# Editing a minibinder against a putative glucan synthesis protein

The target, a putative glucan synthesis protein from Acetivibrio clariflavus: MEDRLSKISQLEKKYEFVLPLDYKEFISNHNGEDLERDTFYFRNSWGEEEDSVVHYFFLIDSENDYDDFESEYEFWVVDERLPKDVIPIARDPFGNLICISVSEDSYGKVLFWDHEKDDDECFSIIADSFTEFYNMLE

The starting binder, 74 residues long: MTREEYRRALREIYLRLRPEMEEVVRGGLDPRAYRSFQFQAIARRFREDYPDLPSRSRKEEFEVASEVMEEEAR

Predicted starting complex, target first:
Amino acid sequence: MEDRLSKISQLEKKYEFVLPLDYKEFISNHNGEDLERDTFYFRNSWGEEEDSVVHYFFLIDSENDYDDFESEYEFWVVDERLPKDVIPIARDPFGNLICISVSEDSYGKVLFWDHEKDDDECFSIIADSFTEFYNMLE
Amino acid sequence: MTREEYRRALREIYLRLRPEMEEVVRGGLDPRAYRSFQFQAIARRFREDYPDLPSRSRKEEFEVASEVMEEEAR
Repeated sequence: MEDRLSKISQLEKKYEFVLPLDYKEFISNHNGEDLERDTFYFRNSWGEEEDSVVHYFFLIDSENDYDDFESEYEFWVVDERLPKDVIPIARDPFGNLICISVSEDSYGKVLFWDHEKDDDECFSIIADSFTEFYNMLE
Repeated sequence: MTREEYRRALREIYLRLRPEMEEVVRGGLDPRAYRSFQFQAIARRFREDYPDLPSRSRKEEFEVASEVMEEEAR
């Protein structure tokens, strides 16, 4: 069985991004288990409180296309549906995404992407790091 | 709209959409992908049917829709 950390490194080289270490530690050990705590809350880009639920995280080298990290990255980022420096890591049940920023200005921040909003309102900050995001889940 | 009124509305929507959704899945879509498709279809239709209502918490949407779909699968 190939090491997931090695697969992550291959993806980082192939697509020229660097994922935060705390996220890599998490996802390299995640096997698609159901979450006991899955709900998160954030203030959206126009100042209102919102919530959502983590449906599932995208897995490294998954057997299925629907939850495979690289397949989702190709669909969203390579196909230019999202900016290059916004990496999808999970989805909610309603077609929205949880992402990590790899932009220099906001490196490691966890973002919510709302598929029903346009450019001015589609991204909101959930947390300053993956660890903070994971620990806020209720 | 109360949670119970919401639940009744979602049940009506789910039952109305179920034949169409089942036709879409006939080609062997993975169960988790199909579940996400169902949640999105129900949520979209609810907003079309009730365009003047404010947005409901996604946690509540997920809970009620899940309960409705589980009940109707029995």

The site combines strands and loops. Target V53, P93 and F94 form a hydrophobic patch under the binder's second and third helices. Target E50, D51, D114 and E116 supply negative charge, and target Y66 meets the start of helix 2.

All structures and binding effects here come from computation, not measurement. Each mutant is built on the best design so far, called the parent.

## E12P+S36A+R58K+F62M

What happens to binding with E12P+S36A+R58K+F62M? It probably deteriorates. Binder R58 forms salt bridges with target E50 and D114, whereas lysine, with its smaller charged group, keeps only E50. Binder M62 loses target P93. Proline may also strain helix 1, away from the interface.

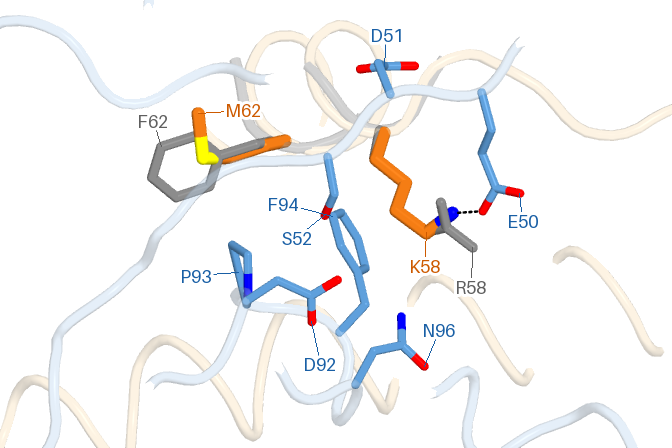
R58K+F62M near target E50, D51 and F94, with old side chains gray, new ones orange and target residues blue. Dashes in these pictures mark polar contacts in a single prediction; the text goes by what most predictions agree on, which may be fewer bonds.

## R32N+S36E+S57G

How does R32N+S36E+S57G compare with the parent? It probably performs better, and becomes the new parent. Binder S36 only grazes the target, but the longer, acidic E36 forms a salt bridge with target R91 and hydrogen bonds with H55 and Y56. That plausibly outweighs losing binder R32's salt bridge to target D67 and binder S57's hydrogen bond to target D51.

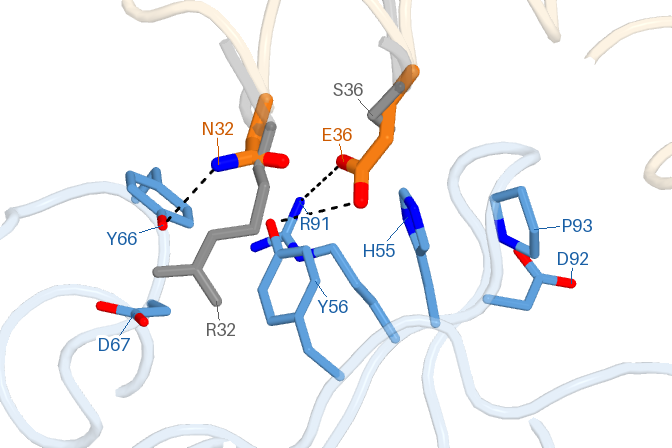
S36E+R32N near target H55, Y56, Y66 and R91.

## G27S+N32R+E36R+R58K

Does G27S+N32R+E36R+R58K enhance binding? No, predicted binding is diminished. Binder R36 puts positive charge beside target R91 and loses glutamate's hydrogen bonds. Binder K58 keeps only the salt bridge to target E50, and binder R32 lacks asparagine's hydrogen bond to target Y66.

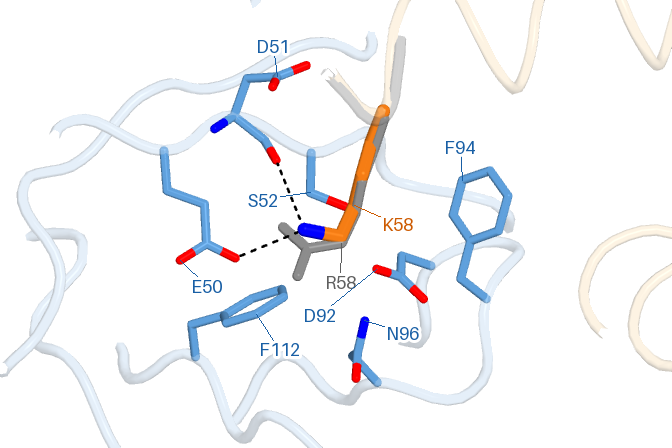
R58K near target E50, D51, D92 and F94.

## E36D+R58Q+K59R+F62I

What consequence does E36D+R58Q+K59R+F62I have? Binding is expected to become much weaker. No reliable bound arrangement emerges, so the new contacts are unknown. Neutral glutamine cannot replace binder R58's salt bridges, and the shorter aspartate may fall short of target R91.

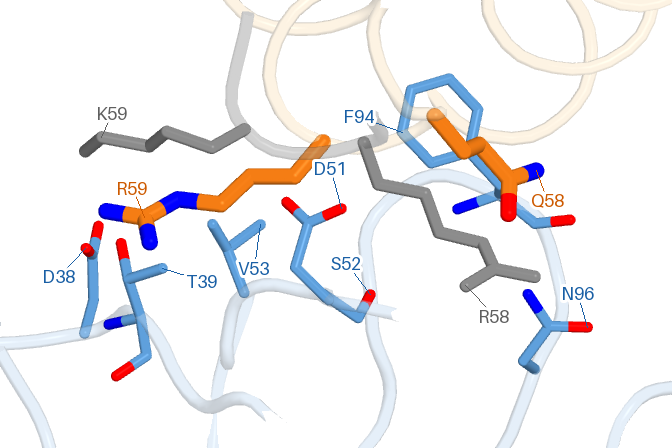
R58Q+K59R overlaid on the parent's pose, near target D38, D51 and F94.

## F39Y+Q40M+E61T+M69L

How does F39Y+Q40M+E61T+M69L affect the favorability of binding? It is predicted to rise, and all four edits carry forward. Binder M40 adds target G95 to glutamine's contact with F94. Binder T61 still touches target F94, now without a charge, so both edits may suit this nonpolar surface. Binder Y39 keeps phenylalanine's contacts, and L69 lies outside the interface.

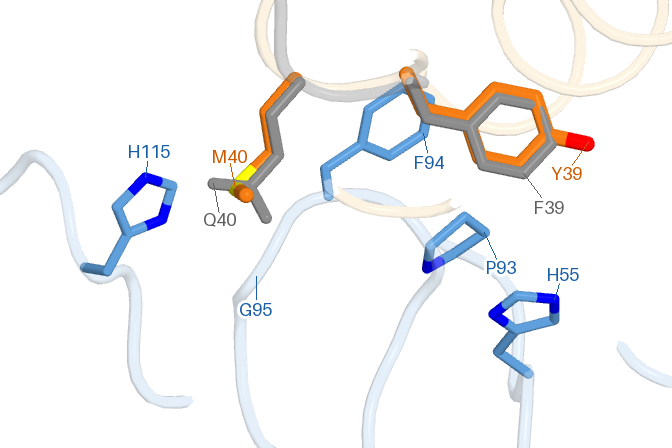
Q40M+F39Y near target P93, F94 and G95.

## N32D+E36W+A43L+R47L

What happens when the binder carries N32D+E36W+A43L+R47L? Binding probably deteriorates sharply. Binder W36 rests against target H55, Y56 and R91 without glutamate's polar bonds, and binder L47 gives up the salt bridge to target E116. Both new leucines touch target F94, while binder Y39 leaves that patch.

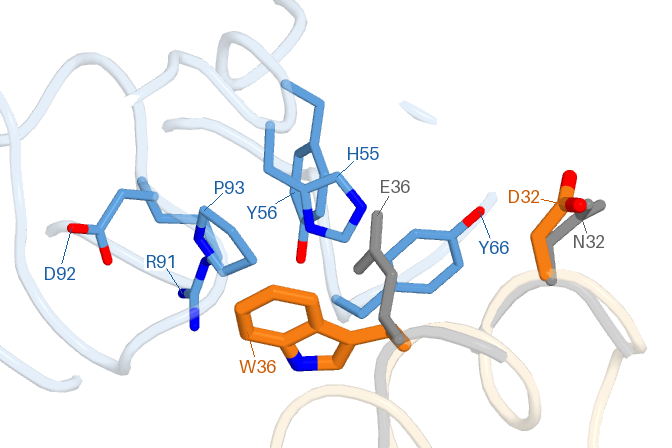
E36W+N32D near target H55, Y66 and R91, with the parent overlaid on the mutant's pose.

## M40K+A43L+R47A+F62W

How does M40K+A43L+R47A+F62W fare against the parent? It probably does far worse. Binder K40 only skims target F94 and G95, where methionine sits snugly, and binder A47 loses target E116. The larger binder W62 adds contact with target H55, apparently without making up the difference.

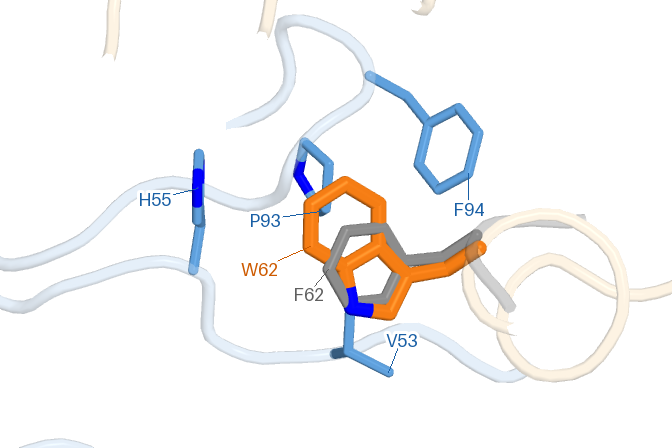
F62W near target V53, H55, P93 and F94.

## N32D+E36L+Y39R+R58Q

Is binding enhanced by N32D+E36L+Y39R+R58Q? No, it is predicted to be greatly diminished, and the binder cannot be placed with confidence. Likely causes are the loss of charge at binder positions 36 and 58, and an arginine replacing the ring that covers target P93 and F94.

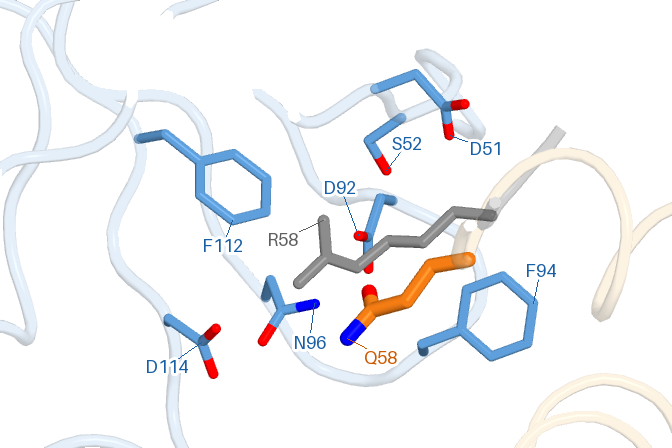
R58Q overlaid on the parent's pose, near target D51, F94 and D114.

## D30W+E36Y+R47K+K59N

What does D30W+E36Y+R47K+K59N do to binding? Modelled binding becomes far weaker, with no dependable structure. Tyrosine lacks the charge that pairs binder E36 with target R91, and asparagine lacks the one pairing binder K59 with target D38. Either loss could contribute.

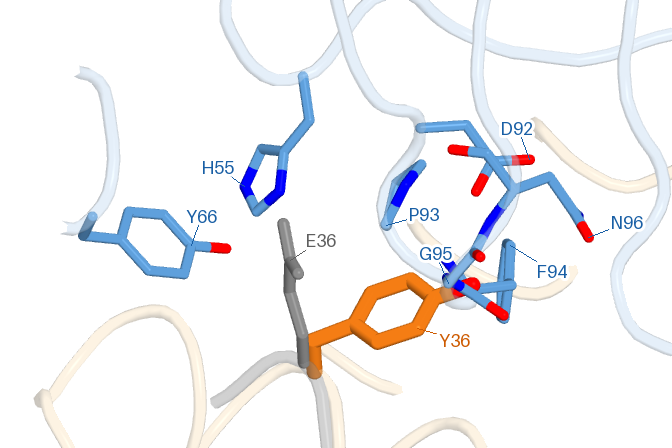
E36Y overlaid on the parent's pose, near target H55, Y66 and P93.

## E36R+R44A+K59E+F62M

How does binding favorability respond to E36R+R44A+K59E+F62M? It is computed to fall steeply. The binder's placement is uncertain, but in the parent's geometry two charge reversals would invite repulsion: binder R36 beside target R91, and binder E59 beside target D38.

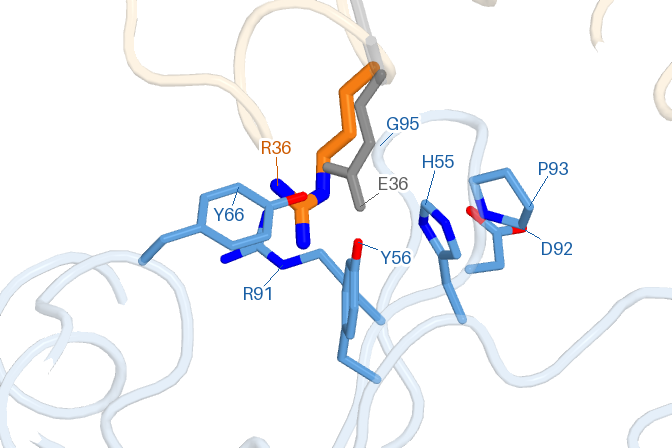
E36R overlaid on the parent's pose, near target H55, Y66 and R91.

## I13V+V25A+F62Y+S66T

What becomes of binding with I13V+V25A+F62Y+S66T? It probably improves, making this mutant the parent. Binder Y62 keeps an aromatic ring against target V53, P93 and F94, while the other three positions have no lasting target contact before or after. The contacts do not explain the gain.

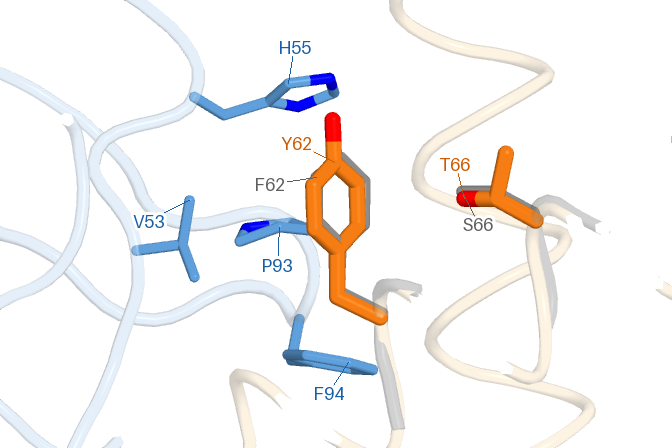
F62Y+S66T shown with target V53, H55, P93 and F94.

## A33L+G57R+Y62E

How does A33L+G57R+Y62E measure up to the parent? It probably falls far short, and yields no trustworthy complex. Glutamate at binder position 62 would put charge where a ring covers the hydrophobic patch. The other edits add bulk near target Y66 and D51, which may also interfere.

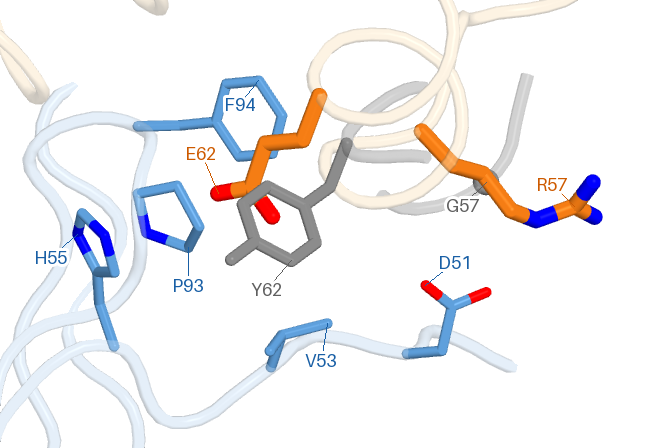
Y62E+G57R overlaid on the parent's pose, near target D51, V53 and F94.

## D30V+E36V+K59N+Y62M

Does D30V+E36V+K59N+Y62M strengthen binding? No, predicted binding is much reduced, and the new contacts are unresolved. Valine cannot reproduce binder E36's polar bonds to target H55, Y66 and R91, nor asparagine binder K59's salt bridge, which may explain the drop.

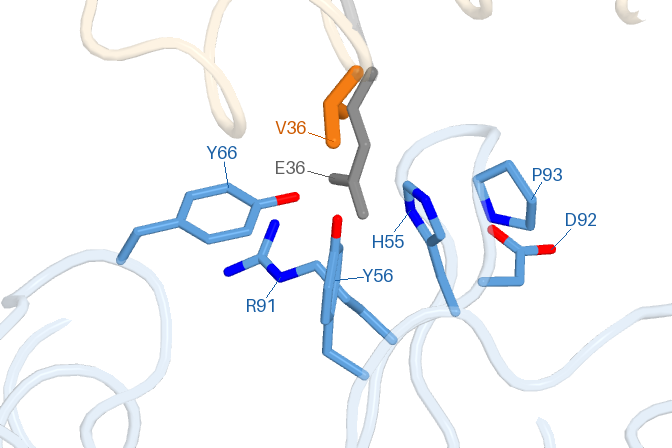
E36V overlaid on the parent's pose, near target H55, Y66 and R91.

## D30Y+R44K+R58L+K59M

What follows from D30Y+R44K+R58L+K59M? Binding is expected to weaken greatly, and no clear binding mode appears. Binder R58 and K59 pair with target E50, D114 and D38 in the parent. Nonpolar replacements presumably leave those acids without partners.

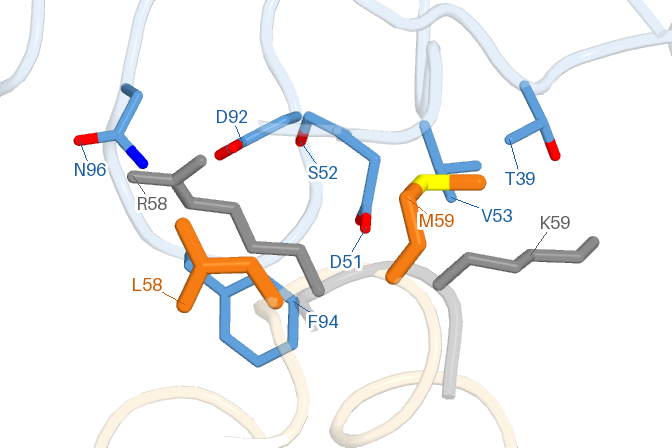
R58L+K59M overlaid on the parent's pose, near target T39, D51 and F94.

## D30K+N32R+R47H

How is the favorability of binding affected by D30K+N32R+R47H? It is predicted to go down. Binder H47 loses the salt bridge to target E116, and binder R32 loses the hydrogen bond to target Y56. Binder K30 settles against target Y66, but binder E36 lets go of it, so lost polar bonds may outweigh the new packing.

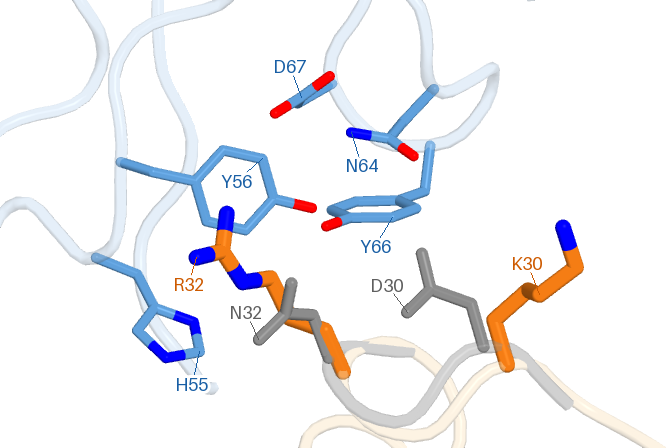
N32R+D30K near target Y56, Y66 and D67.

## E36R+Y39F+R58K+Y62M

What happens to binding with E36R+Y39F+R58K+Y62M? It probably deteriorates. Binder F39 and M62 keep their hydrophobic contacts, which points toward the charged positions. Binder R36 faces the like charge of target R91, and binder K58 loses target D114 and F112.

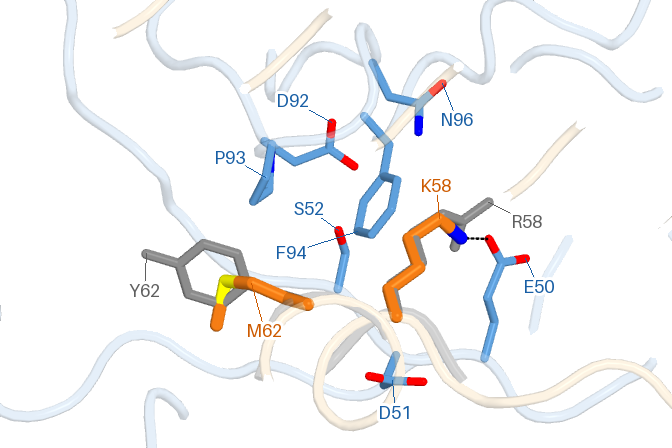
R58K+Y62M near target E50, D51, P93 and F94.

## What this target wants from a binder

The best design carries R32N+S36E+S57G, F39Y+Q40M+E61T+M69L and I13V+V25A+F62Y+S66T. It is predicted to bind far better than the start, with a confidently modelled interface.

Its sequence: MTREEYRRALREVYLRLRPEMEEVARGGLDPNAYREFQYMAIARRFREDYPDLPSRGRKETYEVATEVLEEEAR

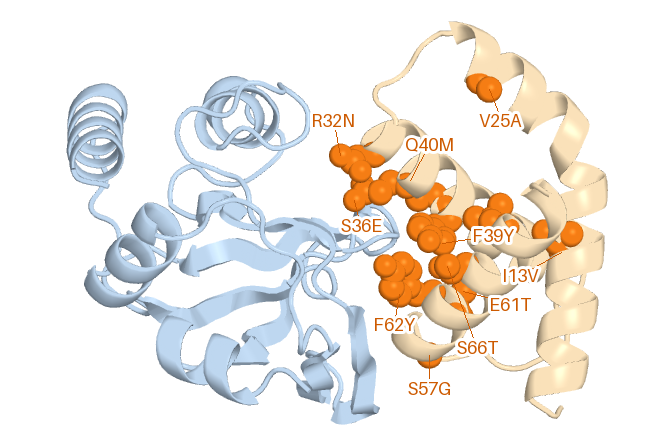
The final complex, with the target pale blue, the binder pale orange and side chains that differ from the start as orange spheres.

Because the edits come in groups, each position's role is an inference. The predictions favor hydrophobic cover for target V53, P93, F94 and G95, supplied by single aromatic rings at binder positions 39 and 62, methionine at 40, and small, uncharged residues at 43 and 61.

Around that patch, they favor matched polar partners. Binder E36 pairs with target R91 and hydrogen-bonds to H55 and Y66, while binder N32 bonds to target Y56. Binder R58 bridges target E50 and D114, binder K59 meets target D38, and binder R44 and R47 share target E116.

The predictions argue against putting charge on the hydrophobic patch, and against removing or reversing the charges around it. Even keeping the charge may not suffice: every mutant that replaces binder E36, R47, R58 or K59 is predicted to bind worse than its parent, including those with aspartate at 36 or lysine at 58.